# Designing a minibinder for an AraC/XylS-type helix-turn-helix protein

The target is an HTH araC/xylS-type domain-containing protein from Paenibacillus flagellatus.

Target sequence: MHLLVQELRPSAHRPSVADVFEAVKTHLEQEFAQDVKVRDLADKFAISATYLRRLFLQRLGMTPKHYLQQVRNEHACRYLTYTGMSMKDVARACGYADEFHFSKAFRRMNGRSPSDYRLHASAARSERMITAPTSGGPA

Starting binder: SLIDGIREYLGMDLSEGGVAEKSDKIDDWFDDNGIEPTEEQYAVMEQMDQVYMKMKKEMKAAEAAGDKKKMKKIEKKYGKKFKKLLKKFKKLLQ

A model of the two together, with the target as the first chain:
Amino acid sequence: MHLLVQELRPSAHRPSVADVFEAVKTHLEQEFAQDVKVRDLADKFAISATYLRRLFLQRLGMTPKHYLQQVRNEHACRYLTYTGMSMKDVARACGYADEFHFSKAFRRMNGRSPSDYRLHASAARSERMITAPTSGGPA
Amino acid sequence: SLIDGIREYLGMDLSEGGVAEKSDKIDDWFDDNGIEPTEEQYAVMEQMDQVYMKMKKEMKAAEAAGDKKKMKKIEKKYGKKFKKLLKKFKKLLQ
Repeated sequence: MHLLVQELRPSAHRPSVADVFEAVKTHLEQEFAQDVKVRDLADKFAISATYLRRLFLQRLGMTPKHYLQQVRNEHACRYLTYTGMSMKDVARACGYADEFHFSKAFRRMNGRSPSDYRLHASAARSERMITAPTSGGPA
Repeated sequence: SLIDGIREYLGMDLSEGGVAEKSDKIDDWFDDNGIEPTEEQYAVMEQMDQVYMKMKKEMKAAEAAGDKKKMKKIEKKYGKKFKKLLKKFKKLLQ
């Protein structure tokens, strides 16, 4: 069901800088589990990799690569909190190459291992334990 | 130093794949080290991106035509342009 923003958007107007930014951001939010390379992303939207980097820094204060990592981490935190998925399955579902790369990225972003995060979230699941403690809170 | 590491990596493979790989590594290097490019560095990075985009377009056409001789000419043409820009970029890494 997608009766909302997409169907209300003026589809006939020319793409603007804001339209390109939102299109790329939406693509990252939808395709985060895929192997996303910044150059391939820039090529897909017919812009330079440098322009894409500067556009994201201007609009979000972070690079496209950093934003992708944030999206993946948000999903990982949800999987760890609300499911019993194995670390292997969480890594795959979030687009990491394997459990090792996932665990390393997760520790960098959250300050603790995925296993420790899950244990802590279980102990406080009546609370809001979906967090990103290293760079900022969850949304 | 970190600057010396990226200078060594930006050594010479100027085929289309090598140009793309070097450009990706430049972006990754800034991200991995938490460093934002200066405006002068950004200007050269944009020029390198434009060389890559033009090379990719011409190479795709030559590949579709099966013209290996033209593909080699395209690599030499854009490799020379990229090498000049890469040298300029290396000077800005001071």

Every structure here is a computed model, and every binding outcome is a prediction rather than a measurement.

## Helix 3 and its surroundings

Problem: In the binder's helix 3, Y42 rests against target T50, R53 and R54, D49 touches target S48 and hydrogen-bonds to T50, and Y52 meets target R39 and D43. What do Y42V, D49L and Y52S do together?

Solution: The variant ranks far worse than the start, and the model cannot place it reliably. Shrinking both tyrosines and removing D49's polar group probably costs both packing and hydrogen bonds.

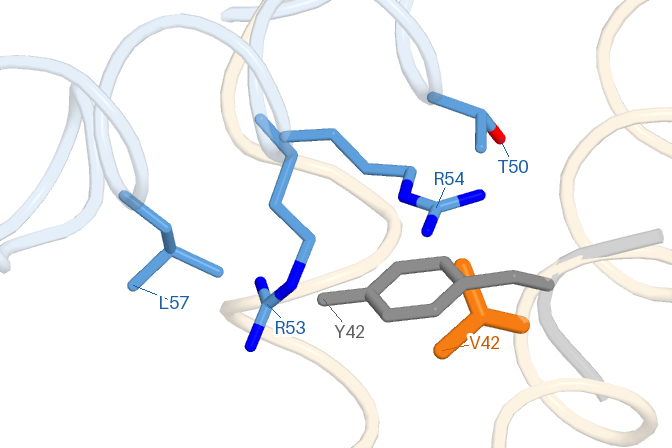
Y42V near target T50, R53, R54 and L57, overlaid on the earlier pose, with the old side chain gray, the new one orange and target residues blue. Each close-up shows one of several predicted models, with close polar atoms joined by dashes; only those that persist from model to model count as bonds in the text.

Problem: Binder E39 forms a salt bridge with target R54, while D49 hydrogen-bonds to target T50, including its backbone. How do E39Q and D49Q fare?

Solution: They are predicted to diminish binding sharply, leaving no trustworthy pose. Glutamine is polar but neutral, so it cannot form a salt bridge, and it may be too long to replace D49.

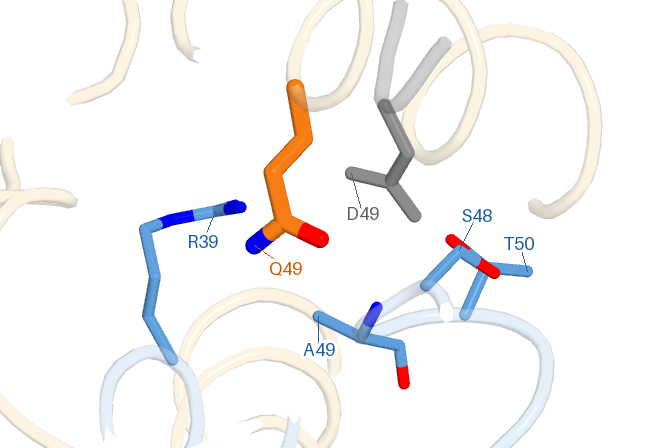
D49Q near target R39, S48, A49 and T50, overlaid on the earlier pose.

Problem: In helix 2, binder A20 touches target R39 and D24 pairs with its charge. What if A20F and D24A accompany D49Q, at the contact with target T50?

Solution: By the model, this variant is far less likely to bind, and its position is uncertain. Every variant so far replaces D49, which suggests it matters, although losing the salt bridge could also contribute.

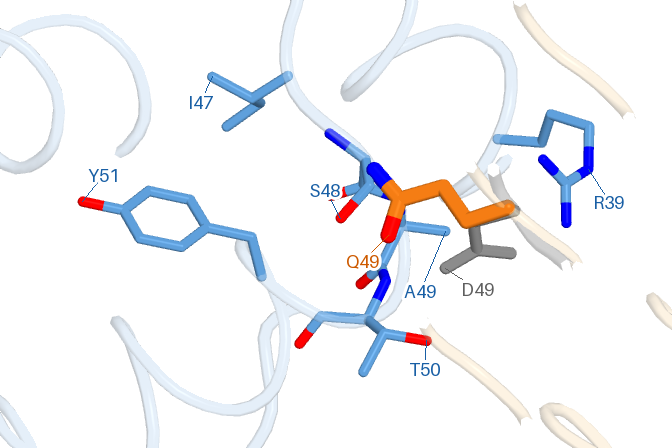
D49Q among target R39, I47, S48, A49, T50 and Y51, overlaid on the earlier pose.

Problem: Binder loop residue P37 grazes target R53, while in helix 3, E46 hydrogen-bonds to target S48 and Q50 brushes it. What follows from P37L, E46M and Q50F?

Solution: The set is predicted to be harmless but no improvement, so the start remains the running best. M46 lies against target T50 and Y51, while L37 and F50 find no lasting partner. Elsewhere, binder D27 gains salt bridges to target R39 and R53 and F30 settles against R53, but D28 loses its bridge to target K65 and other packing loosens. Gains and losses may cancel.

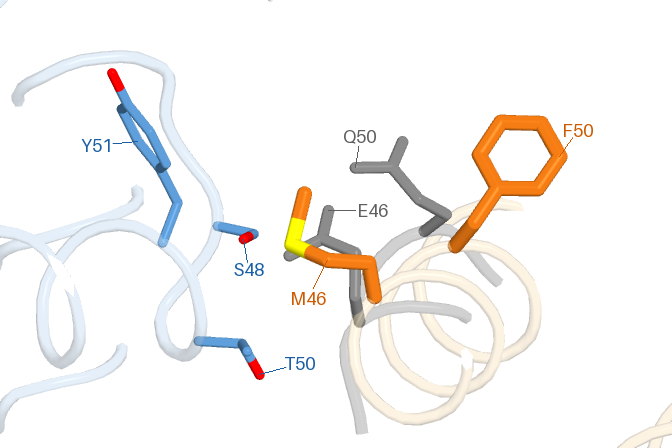
E46M and Q50F beside target S48, T50 and Y51.

Problem: Binder F30, in helix 2, skims target R53. Y42 covers target T50, R53 and R54, and M45 leans on T50. What is the effect of F30E, Y42R and M45T?

Solution: They are expected to hurt badly, and no dependable complex emerges. Placing a positive charge beside the target's arginines is a plausible cause, though the other substitutions cannot be excluded.

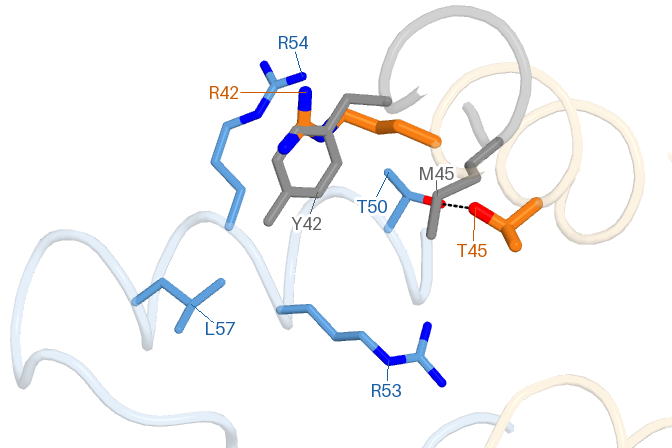
Y42R and M45T near target T50, R53, R54 and L57.

## Helix 2 and the loop beside target R53

Problem: Given that binder F30 has only a glancing contact with target R53, what does F30S do alone?

Solution: It ranks worse, even though S30 gains a hydrogen bond to target R53. The aromatic ring may support the binder's own structure in a way that a small polar group cannot.

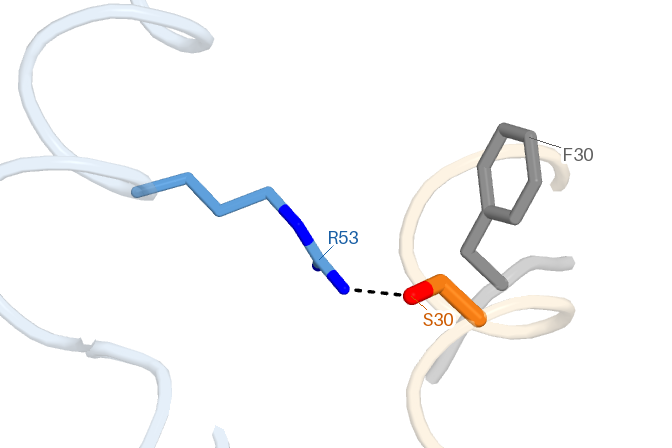
F30S beside target R53.

Problem: Binder D31, in helix 2, forms a salt bridge with target R53, hydrogen-bonds to T63 and touches K65. How does the longer acid of D31E compare?

Solution: The substitution is predicted to be harmful. E31 keeps the contacts with target T63 and K65 but loses the bridge to R53. The charge is unchanged, so the extra carbon probably puts it in the wrong place.

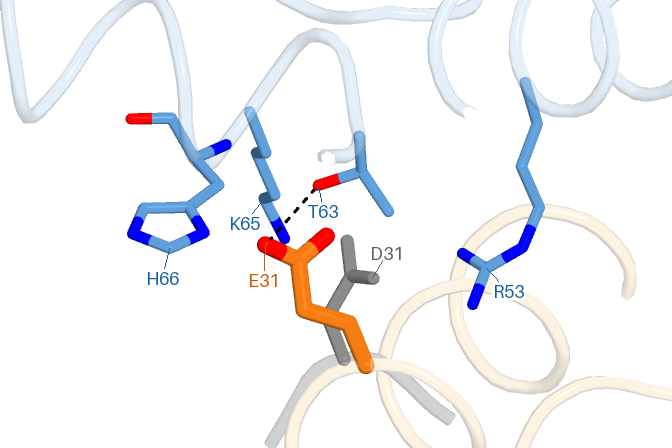
D31E among target R53, T63, K65 and H66.

Problem: Binder D27, in helix 2, lightly contacts target A49 and R53, and loop residue E36 just reaches target L57. What comes of D27E with E36Q?

Solution: The variant ranks far worse, with no convincing placement. Such faint original contacts do not explain so large a drop.

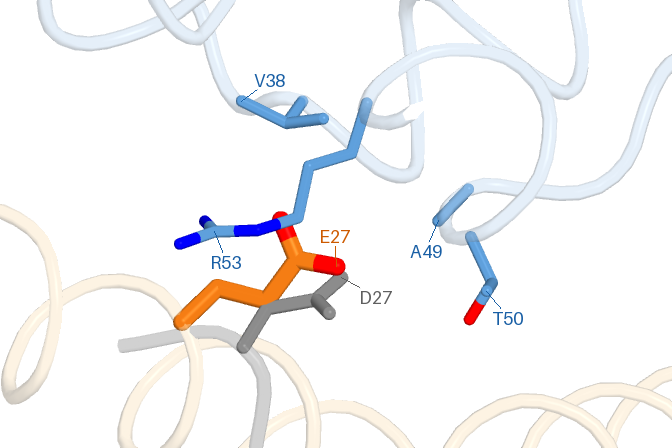
D27E near target V38, A49, T50 and R53.

Problem: Binder D27 and F30 both skirt target R53, and K56, in helix 3, forms a salt bridge with target D43. What happens with D27Q, F30Y and K56H?

Solution: The combination is predicted to boost binding and becomes the running best. Q27 hydrogen-bonds to target T50, Y30 still only brushes R53, and H56 gives up the bridge. The new hydrogen bond is an attractive explanation, since glutamine's amide can both donate and accept, but no substitution here is tested alone.

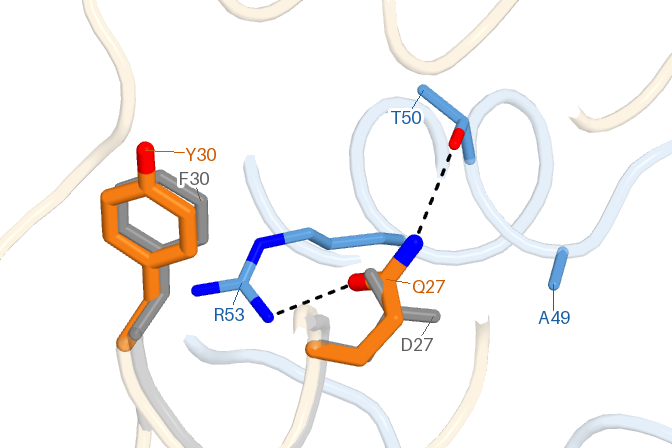
D27Q and F30Y near target A49, T50 and R53.

Problem: Binder P37 sits in the loop at the fringe of target R53. How does P37K affect the running best?

Solution: It is expected to hurt greatly. K37 brings a positive charge close to target R53, and new contacts elsewhere, including salt bridges from binder D28 to R53 and D49 to target R39, do not compensate. Leucine was tolerated here in an earlier combination, so repulsion seems a likelier cause than losing proline.

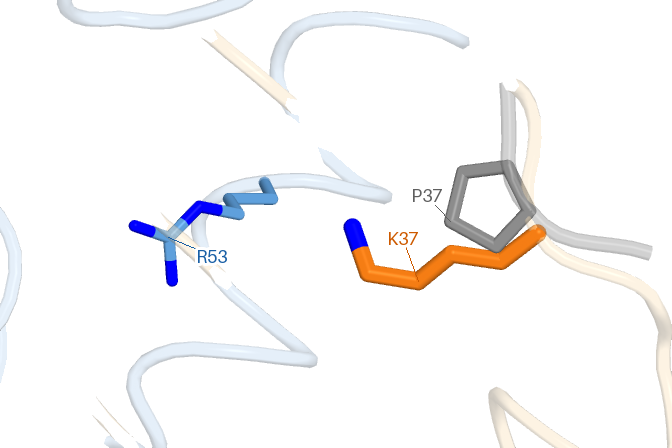
P37K beside target R53.

## Binder position 52, facing target R39 and D43

Problem: Binder Y30 grazes target R53, and Y52 lies against target D43 and hydrogen-bonds to it. What do Y30F and Y52R bring?

Solution: By the model, the variant is more likely to bind, and it becomes the running best. The restored F30 keeps its light contact. R52 forms a salt bridge with target D43 and lies along R39, while binder D31 gains a backbone hydrogen bond with target H66. Pairing with D43 may outweigh the nearby positive charge of R39, although Y30F could share the credit.

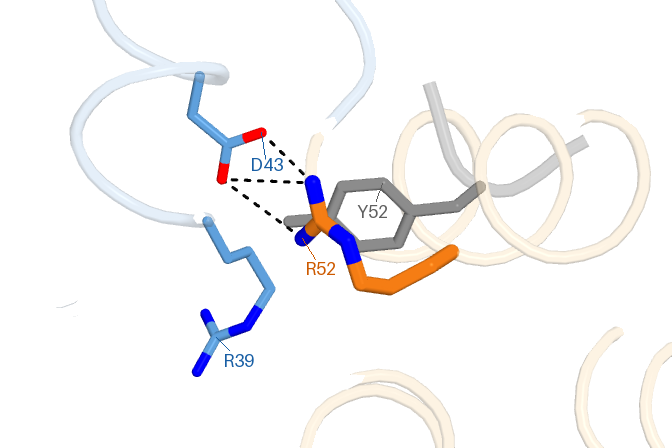
Y52R beside target R39 and D43.

Problem: Binder loop residues I35 and E36 skim target R53 and L57 respectively, and R52 pairs with target D43. What results from I35Q, E36R and R52W?

Solution: Predicted binding diminishes steeply, and the model finds no reliable arrangement. Tryptophan cannot keep the salt bridge, and R36 adds positive charge near an arginine-rich target surface. Either could contribute.

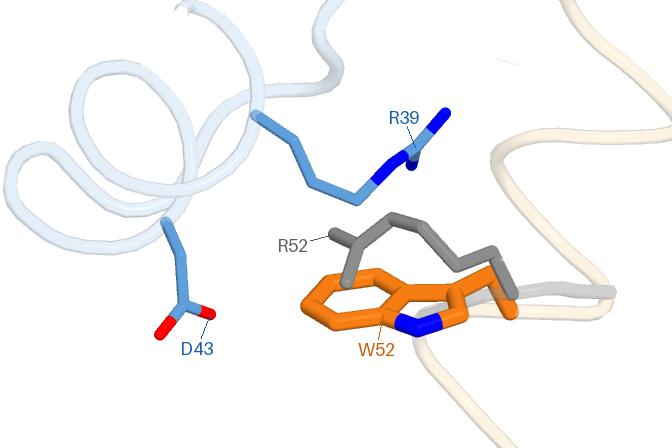
R52W near target R39 and D43.

Problem: In the running best, Q27 hydrogen-bonds to target T50 and R53, R52 bridges to target D43, and A43, in helix 3, has no regular partner. What about Q27D, A43V and R52Y?

Solution: This variant ranks far worse. D27 merely brushes target A49 and R53, Y52 touches R39 without holding D43, and V43 stays unengaged. Binder E36 gains contact with target L57, but D31 loses its bond to target H66. Returning positions 27 and 52 to their starting residues removes polar links, which probably explains much of the drop.

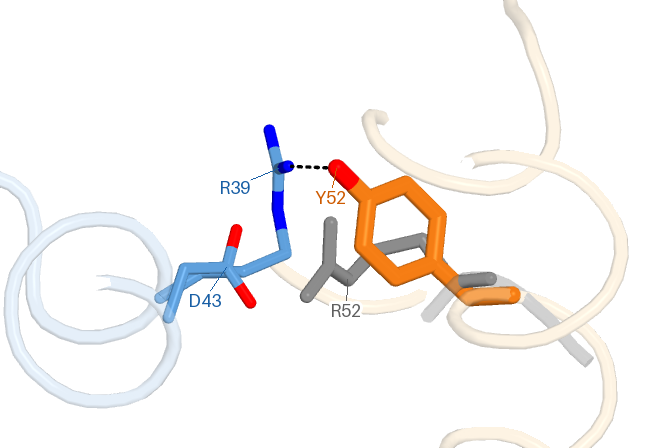
R52Y beside target R39 and D43.

## Across helices 2 and 3

Problem: Binder K22, in helix 2, makes no consistent contact with the target. What does K22I do?

Solution: It is predicted to be helpful and joins the running best. I22 does not engage the target either, so contacts offer no explanation. It might stabilize the binder itself, or help by removing a positive charge.

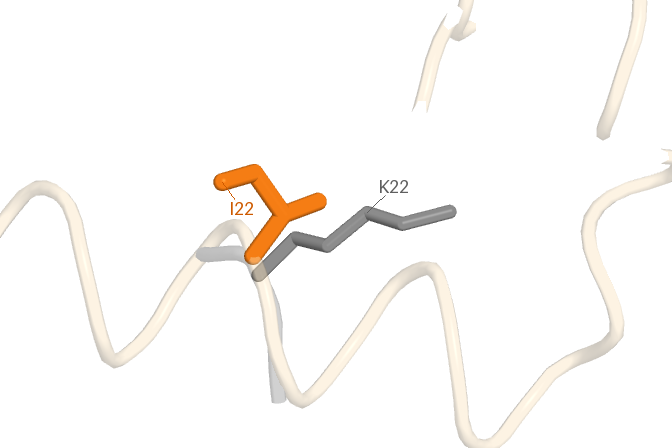
K22I, with no target residue close enough to be drawn.

Problem: Binder Q27 hydrogen-bonds to target T50 and R53, E46 does so to target S48, and R52 pairs with target D43. How do Q27F, E46Y and R52A perform?

Solution: They rank far worse, and the binder adopts a different pose. F27 now meets target K104, A105 and R108, Y46 meets target M109, N110 and G111, and A52 has no stable partner. The original polar groups probably help specify where the binder sits.

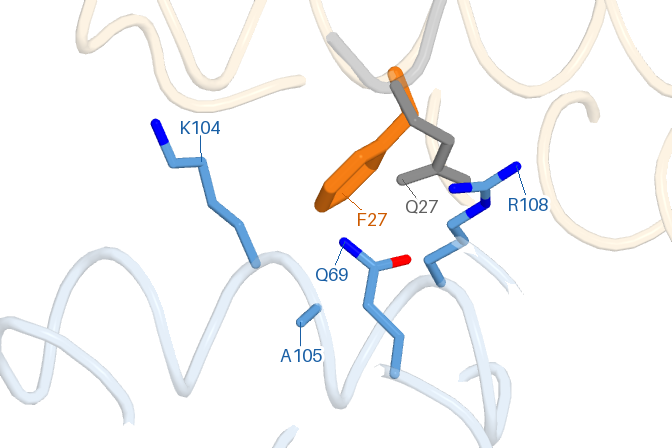
Q27F near target Q69, K104, A105 and R108, with the old binder overlaid on the new pose.

Problem: Binder D24 forms a salt bridge with target R39, while F30 and M45 lightly touch target R53 and T50 respectively. What is the outcome of D24H, F30E and M45Q?

Solution: The variant is much less likely to bind, by the model, and its pose is unresolved. It gives up the acid facing target R39 and the ring at binder position 30, whose replacement by serine was also unfavorable.

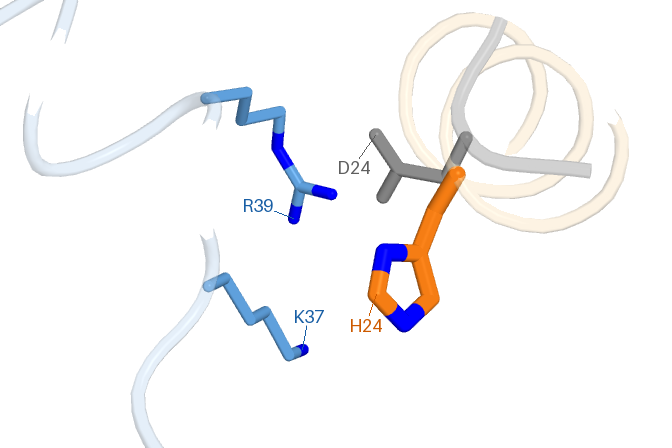
D24H near target K37 and R39.

Problem: Binder A43 has no persistent contact with the target. Does A43D make a difference?

Solution: It ranks about the same and is not carried forward. The new aspartate finds no regular partner, although binder E36 gains a salt bridge with target R53. An extra acid outside the interface appears to add little.

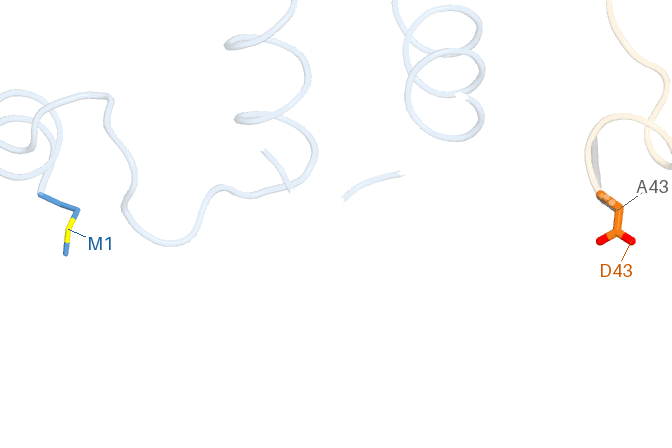
A43D with target M1.

Problem: Binder D24 pairs with target R39, P37 grazes target R53, and Y42 lies over target T50, R53 and R54. What do D24S, P37V and Y42L do?

Solution: They are predicted to be very harmful, and the model cannot settle on a complex. Serine lacks the acid's charge and leucine lacks tyrosine's broad, flat ring, so either loss could be responsible.

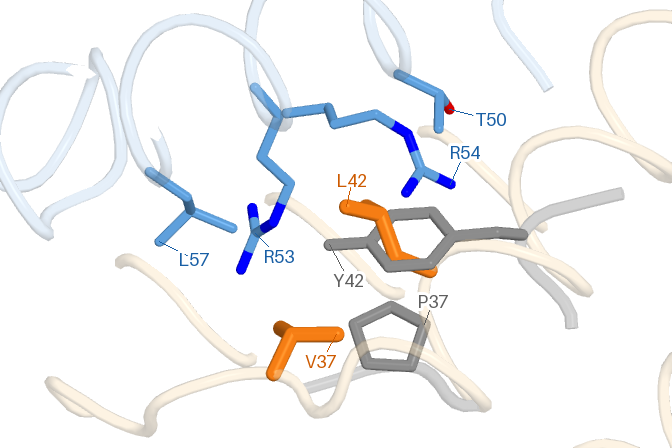
Y42L and P37V near target T50, R53, R54 and L57.

## What the target asks of a binder

The best design overall carries K22I, D27Q, Y52R and K56H. It ranks far better than the start, and its interface is predicted with confidence.

Final binder: SLIDGIREYLGMDLSEGGVAEISDKIQDWFDDNGIEPTEEQYAVMEQMDQVRMKMHKEMKAAEAAGDKKKMKKIEKKYGKKFKKLLKKFKKLLQ

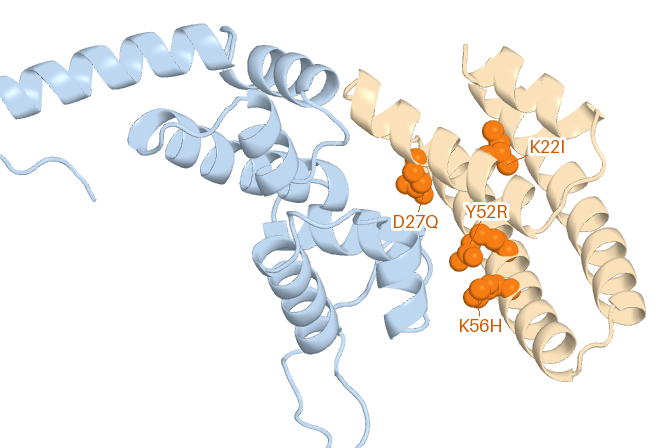
The final complex, with the target pale blue, the binder pale orange and side chains that differ from the start as orange spheres.

The predictions favor acids facing the target's positive residues: binder D24 opposite R39, D28 and D32 opposite K65, D31 opposite R53, and E39 opposite R54. Length matters at position 31, where aspartate outranks glutamate.

Around target I47, S48 and T50, the favored binder supplies hydrogen bonds from Q27, E46 and D49, with packing from Y42 and M53. Every variant replacing D24, Y42 or D49 ranks far worse, though none of these is changed alone. The predictions also favor arginine at binder position 52 to pair with target D43, an aromatic ring at 30, and isoleucine at 22, away from the contacts.

They disfavor lysine at binder position 37 beside target R53, serine at 30, and stripping several polar contacts at once.